User: What chemical problem does this site on a thioredoxin family protein from a Lentisphaerota bacterium pose?

Target sequence: MSGLVHGMKWCAAVVLLTASLGAAESAGWITNFEEAKKIAAEKKLPILMDFSGSDWCIWCQRLDSEVFAQKAFQDYAKDNLVLFLADFPMRAKQPDALKNQNRQLQSIYRVSGYPTVILVSAQGDELARTGYVRGGADAYVEHLKGLLSGRKSNAAGR

Starting binder: QNHLTKEEQIEEIKKELEDNKEKQEMMVNQYIKQRKGAIEALKQGDLEELKEKILAGKQILKQMKDLQKDFLEILKKGQEVLQ

Co-folded model of the target and the binder:
């Protein structure tokens, strides 16, 4: 009847670490993945992971300006996505913990180019992936909806 | 205010070299992705996509060259520490 001696300590430590790390980055985009998963589970939403090179990647910068900064995307994301950013800057400095997290995530999801946009479940299971797509924010929202629908017409989506 | 020993300076230089090496590997992977995209644009006859991929390739090569210059400068710092 006492096989529960240490599970609580580990759970509490993980929760505290994830909660404290995720609050600092930018409005609407979470940078602590454990926090993103917790919020996604609470809201029953998928996570959009943006693997980006904020200070060097032209296509990442275009995706940001043409889609992520636009009202159409922000309105959709507010109720339909948890937004997570894994940034790989060339010049900007990052705390070691953030750098190590992002390197590990890049390995786990086998990211080799930027931008890479991955839709995952609240548990981190990959649902779909995509990248920069021309057409602006309205078209990108429809693209994401298609990927999340899971239909076999998603042979046209990736 | 950091008064580092020679050994501590070399260890920091080694970390800088490893960081630069990781960035160079990231740029190689990005170039490969862009090259695949350019070949696909060519096959599809998508002239505007092809032009954009060629421009991106030129920019990646410039960034790779800058990283290589940085690597040499970090090595020069190591040379100065050893003297």
């Amino acid at each position: 009847m006492s096989g529960l001696v240490h599970g609580m300590k580990w759970c509490a430590a993980v929760v505290l670490l994830t909660a404290s790390l995720g609050a600092a980055e930018s409005a609407g985009w979470i940078t602590n993945f454990e926090e993103a998963k917790k919020i996604a589970a609470e809201k029953k939403l998928p996570i959009l992971m943006d693997f980006s090179g904020s200070d060097w990647c032209i296509w990442c910068q275009r995706l940001d300006s043409e889609v992520f900064a636009q009202k159409a995307f922000q309105d959709y994301a507010k109720d339909n996505l948890v937004l997570f950013l894994a940034d790989f800057p060339m010049r900007a400095k990052q705390p070691d913990a953030l750098k190590n997290q992002n390197r590990q995530l890049q390995s786990i999801y086998r990211v080799s180019g930027y931008p890479t946009v991955i839709l995952v479940s609240a548990q981190g299971d990959e649902l779909a992936r995509t990248g920069y797509v021309r057409g602006g924010a309205d078209a990108y929202v429809e693209h994401l909806k298609g990927l999340l629908s899971g239909r076999k017409s998603n042979a046209a989506g990736r | 205010q950091n008064h580092l020993t020679k050994e501590e300076q070399i260890e920091e230089i080694k970390k800088e070299l490893e960081d630069n090496k990781e960035k160079q590997e990231m740029m190689v992977n990005q170039y490969i992705k862009q090259r695949k995209g350019a070949i696909e644009a060519l096959k599809q006859g998508d002239l505007e996509e092809l032009k954009e991929k060629i421009l991106a390739g030129k920019q990646i090569l410039k960034q790779m060259k800058d990283l290589q210059k940085d690597f040499l400068e970090i090595l020069k710092k190591g040379q100065e520490v050893l003297q």

Advisor: The site mixes greasy side chains, exposed backbone and positive charge, so a binder must cover the first while finding polar partners for the rest. The target's W56, I58, W59, M90 and Y114 offer nonpolar surface, its Y114 and P115 offer backbone hydrogen bonds, and its R62, K99, R103 and R134 supply charge. The binder meets them with two helices. Every structure and outcome here is a model's prediction, with no laboratory measurement behind it. Each mutation is in the binder, and each variant is compared with the parent sequence, the best design so far.

User: Should I prioritize E49→Y with D70→W when choosing which binders to make?

Advisor: No, predicted binding falls sharply. In the second helix, E49 and D70 form salt bridges with the target's R134 and R91. The neutral aromatics instead lie against its R158 and M90. The binder also shifts, rearranging the contacts of its K23 and breaking the bridge from its D19 to the target's K99. The new packing apparently cannot repay the lost charge pairing.

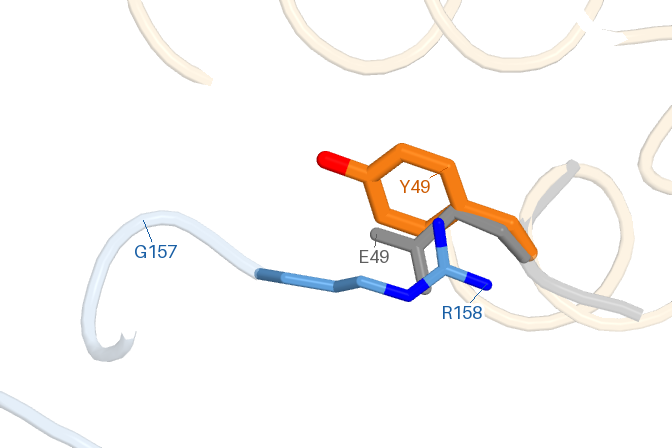
E49→Y near target G157 and R158, with the old binder laid onto the new pose, the old side chain gray, the new one orange and target residues blue. Throughout, dashed lines are the polar contacts of just the one model drawn; the text goes by what most predictions agree on, which may be fewer bonds.

User: K23→R, E52→I and A56→K: good idea or bad idea for binding?

Advisor: Bad idea; predicted binding drops steeply, and the model cannot place the binder reliably. In the parent sequence, K23 on the first helix holds the target's M90, while E52 and A56 on the second touch its W59. Isoleucine cannot keep E52's salt bridges to the target's R62 and R134, and lysine brings charge to a nonpolar spot. Either could contribute.

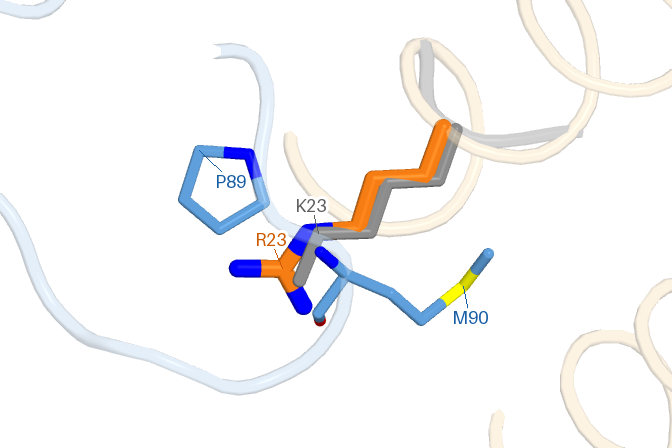
K23→R near target P89 and M90, with the variant laid onto the parent's pose.

User: Up, down or flat: binding after Q30→V, E52→I and D70→W?

Advisor: Far down in the prediction, with no dependable binding arrangement. The binder's Q30, on the first helix, rests against the target's W56 and Y114 and hydrogen-bonds to the Y114 backbone. Valine's side chain cannot make that bond, and the other mutations remove acids that pair with target arginines, so the blame cannot be divided.

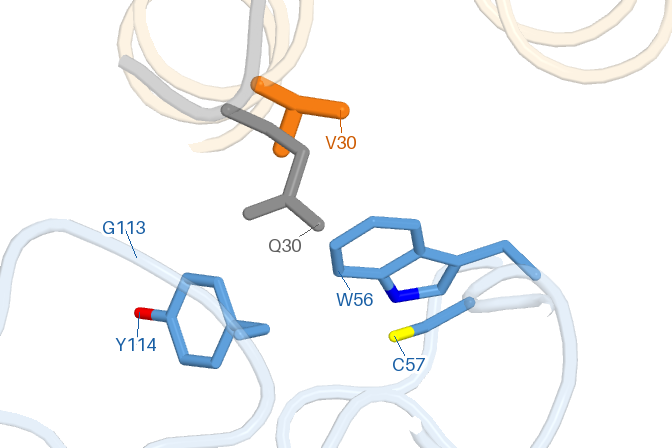
Q30→V near target W56, C57, G113 and Y114.

User: Do D19→G, E49→K and D70→E make this a better binder?

Advisor: No, it is predicted to be much worse, and its position is uncertain. The original acids pair with the target's K99, R134 and R91, respectively. Glycine removes a charge and may loosen the first helix, while lysine puts a positive charge where an arginine's partner belongs. These look more disruptive than lengthening D70, though none is tested alone.

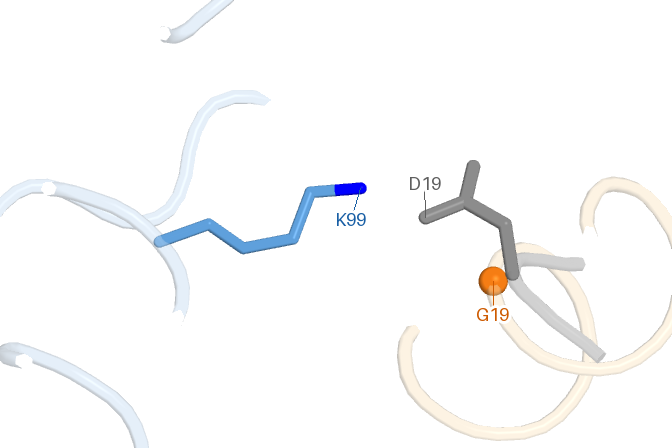
D19→G near target K99.

User: Should I prioritize M26→H, E48→V and D66→E?

Advisor: No, expected binding falls a long way, and no trustworthy complex emerges. The binder's M26 nestles against the target's W56 and Y114, whereas E48 and D66 only graze its R134 and R91. That makes histidine, more polar and rigid than methionine, the likeliest suspect.

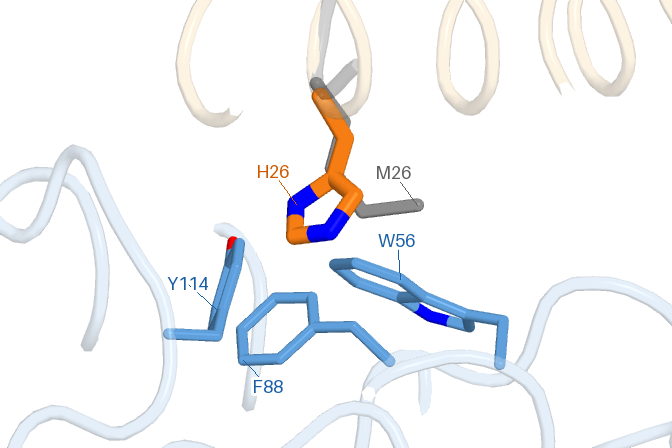
M26→H near target W56, F88 and Y114, with the variant laid onto the parent's pose.

User: Is combining K23→R, Q30→E and Q59→L a good or bad idea?

Advisor: Bad; predicted affinity drops heavily, and the docking is unresolved. The parent's K23 bonds to the target's M90 backbone, and its Q59 touches the target's I58. Glutamate at 30 keeps glutamine's shape but lacks its hydrogen-bond donor and brings charge beside aromatic rings, a plausible but unproven cause.

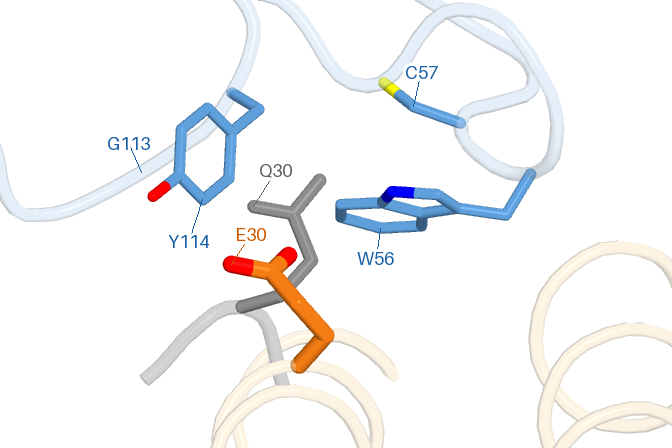
Q30→E near target W56, C57, G113 and Y114.

User: Which way does binding go after M26→Y, K33→N and E48→D?

Advisor: Well down, by the model, which finds no convincing placement. The binder's K33, on the first helix, lies along the target's G113 and bonds to the backbone of its Y114 and P115. Asparagine may be too short to do that, and tyrosine at 26 may crowd the target's W56 and Y114. E48 has little contact to lose.

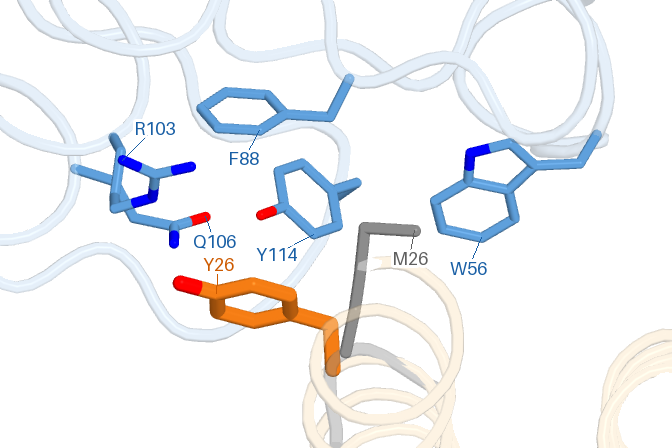
M26→Y near target W56, F88 and Y114, with the variant laid onto the parent's pose.

User: Does the binder improve with D19→E, M26→L and E52→D?

Advisor: No, predicted binding is about the same, so the parent sequence stays. Both acids keep their salt bridges, though E19 now sits near the like charge of the target's D96. Leucine retains contact with the target's W56 and Y114 and adds F88 and M90, while the binder's Q63 loses its bond to the W56 backbone. Preserving each side chain's character seems to be tolerated here.

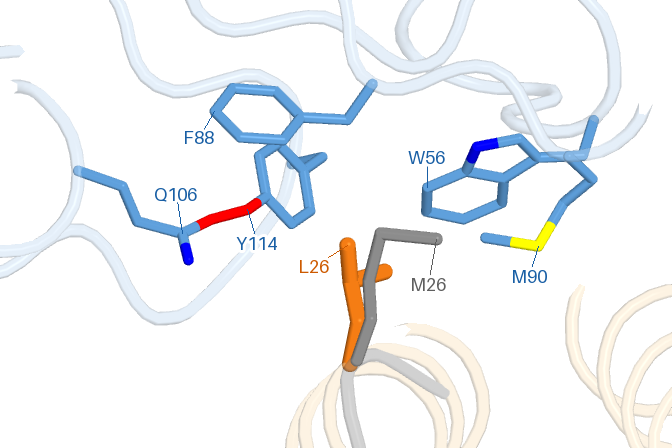
M26→L near target W56, F88, M90 and Y114.

User: Should K33→L with D70→M be a priority?

Advisor: No, predicted binding falls. Leucine still touches the target's G113 but loses the bonds to its Y114 and P115 backbone. Methionine gives up the bridge to the target's R91 and finds no lasting partner. The binder's E22 gains some packing against the target's R103, seemingly too little to compensate.

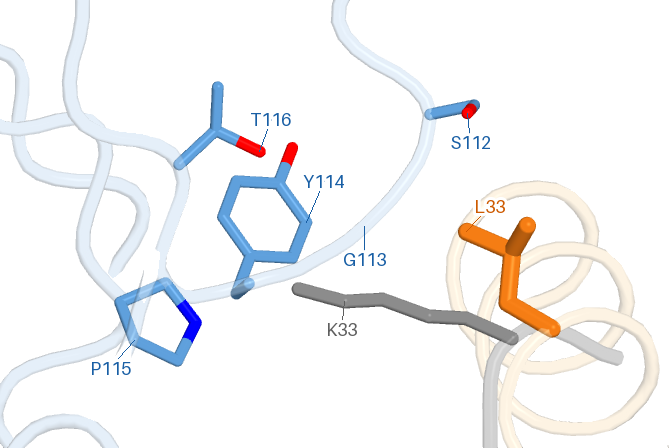
K33→L near target G113, Y114 and P115.

User: Good or bad for binding: Q44→E, A56→V and G78→A?

Advisor: Good; predicted affinity rises, and this becomes the parent sequence. Alanine at 56 touches the target's W59, and the larger valine reaches its I58 as well, a sensible match for nonpolar surface. Positions 44 and 78 have no stable target contact before or after. Still, alanine could steady the second helix and glutamate could suit the positive site, so valine cannot take sole credit.

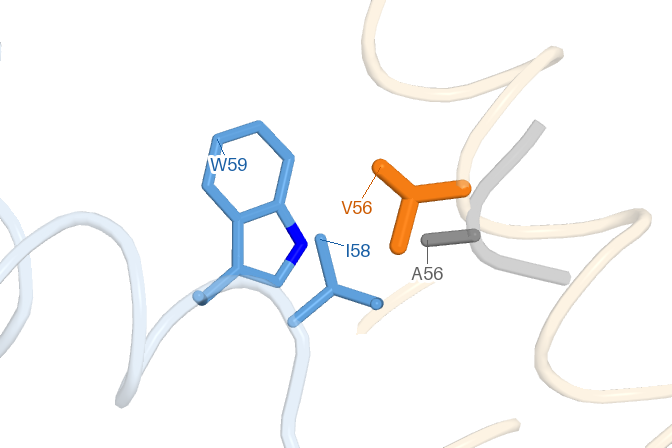
A56→V near target I58 and W59.

User: Up, down or flat after M26→Y, Q30→N and K33→R?

Advisor: Sharply down in the model, with no reliable fit. These binder residues form a stripe along the first helix, where M26 and Q30 cover the target's W56 and Y114, and Q30 and K33 bond to its backbone. Asparagine and arginine can donate hydrogen bonds too, but their reach differs. Together with tyrosine's bulk, that may spoil the fit.

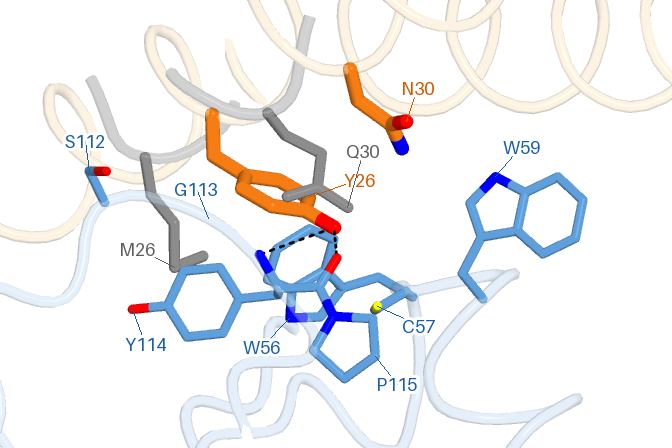
M26→Y and Q30→N near target W56, G113, Y114 and P115.

User: Do E22→K, Q30→A and K53→L give a better binder?

Advisor: No, a worse one by prediction, and it sits differently. Reversing the charge at 22 removes the bridge to the target's R103. Alanine at 30 touches the target's W56 and M90 but loses Y114, and position 53 moves from the target's W59 to its M90. The lost polar contacts may be what holds the original orientation.

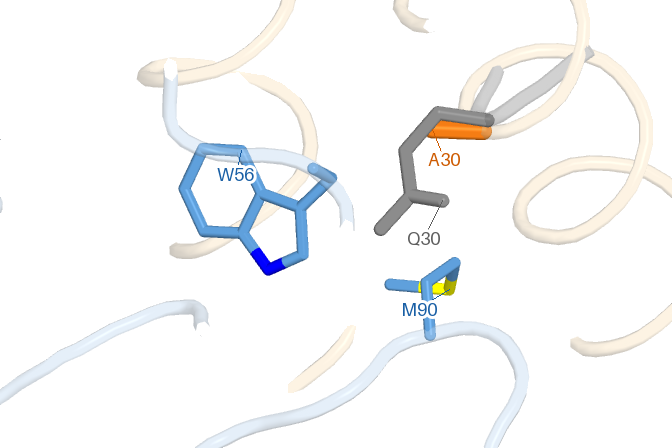
Q30→A near target W56 and M90, with the old binder laid onto the new pose.

User: Should I prioritize K53→A with Q59→K?

Advisor: Yes, predicted binding rises, and both mutations enter the parent sequence. Alanine gives up the lysine's contact with the target's W59, while the binder's new K59 touches the target's I58 just as glutamine does. Those contacts alone don't explain the gain. It may come from elsewhere, as the binder's K33 now lies against the target's R158 and its E49 gains a salt bridge to that arginine.

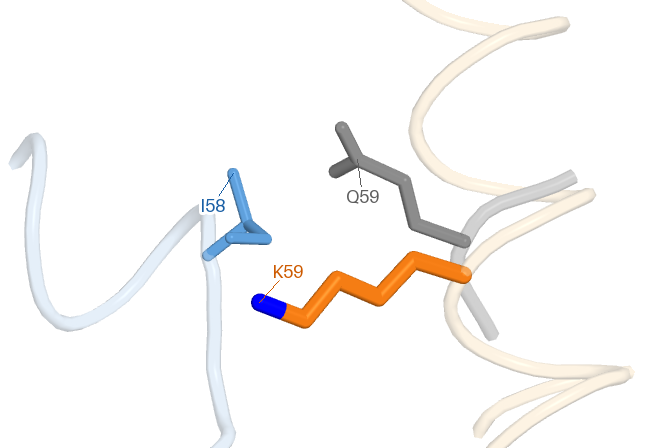
Q59→K near target I58.

User: Q30→M, E49→A and V56→Y: good idea or bad?

Advisor: Bad idea; modelled binding drops steeply. Methionine still covers the target's W56 and Y114 but loses the backbone bond, and alanine abandons the bridges to its R134 and R158. Tyrosine touches the target's I58 and W59, as valine does. The binder's K33 and Q34 also lose hydrogen bonds to the target's P115 and W59. Nonpolar contact apparently cannot replace this polar network.

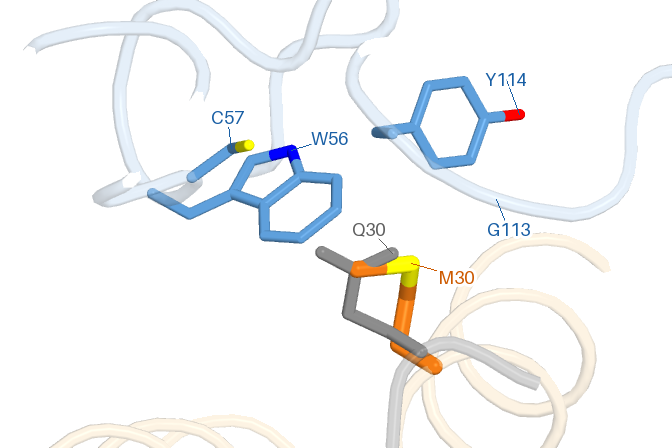
Q30→M near target W56, C57, G113 and Y114.

User: Does binding go up, down or stay flat with G37→I, A41→F and E52→F?

Advisor: Up, according to the prediction, and all three are carried forward. G37 and A41 on the first helix make no sustained target contact, but their larger replacements both reach the target's W59 and R158. F52 trades its salt bridges for packing against the target's I58, W59 and R62. Meanwhile the binder's E40 and E44 pair with the target's R158, and its D46 with R134, although its E49 lets go of R158 and its V56 of W59. The gain plausibly comes from enclosing the tryptophan while other acids serve the arginines.

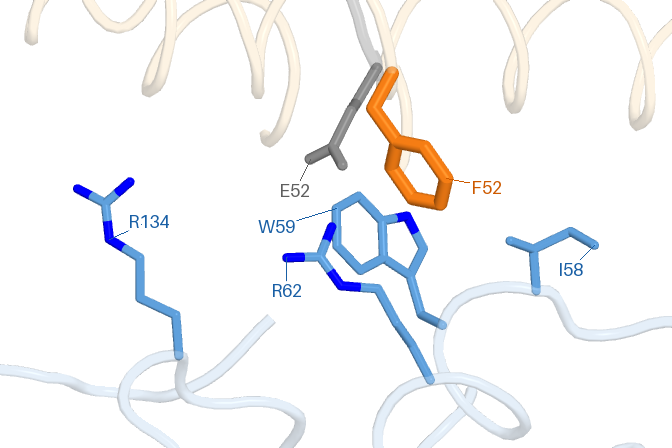
E52→F near target I58, W59, R62 and R134.

User: Is the binder better with E49→L, Q63→R and L67→Y?

Advisor: No, it is predicted to be worse. Leucine exchanges E49's salt bridge, now to the target's R62, for packing against its W59 and R134. Position 63 still just brushes the target's W56, and position 67 still touches its M90. The binder's K33 also loses its bond to the target's Y114 and its packing against R158. These polar losses probably outweigh the added nonpolar contact.

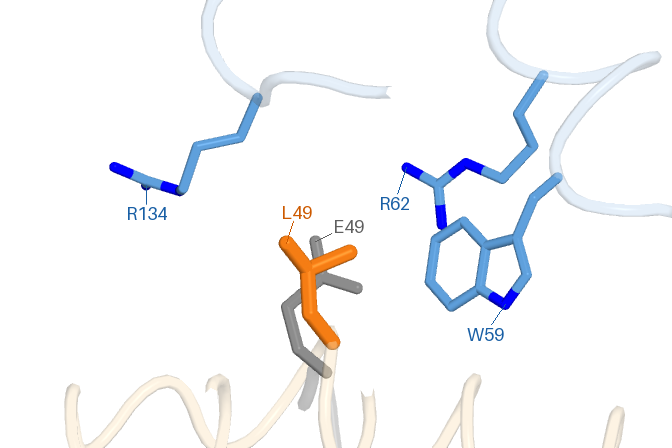
E49→L near target W59, R62 and R134.

User: Which design is best overall, and what does this target want?

Advisor: The best carries G37→I, A41→F, Q44→E, E52→F, K53→A, A56→V, Q59→K and G78→A. It is predicted to bind far better than the start, with a confidently modelled interface.

Final binder: QNHLTKEEQIEEIKKELEDNKEKQEMMVNQYIKQRKIAIEFLKEGDLEELKFAILVGKKILKQMKDLQKDFLEILKKAQEVLQ

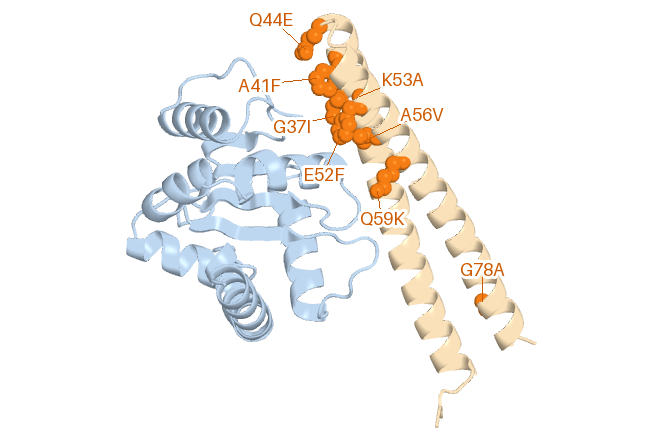
The whole final complex, with the target pale blue, the binder pale orange and side chains that differ from the start as orange spheres.

The predictions favor nonpolar side chains at binder positions 37, 41, 52 and 56, around the target's I58 and W59. They also favor methionine or leucine at 26, with M27 and L67 retained, to cover the target's W56, M90 and Y114. The binder's K23, Q30 and K33 supply hydrogen bonds to target backbone, while acids at 19, 22, 40, 44, 46 and 49 meet the target's K99, R103, R158, R134 and R62.

The predictions argue against rings at 26, replacing Q30 or K33, and removing or reversing the charge at 19, 22 or 49. Because the mutations come in groups, these are patterns rather than isolated effects. Overall, the model favors adding nonpolar bulk near the target's W59 while keeping its backbone and positive charges paired.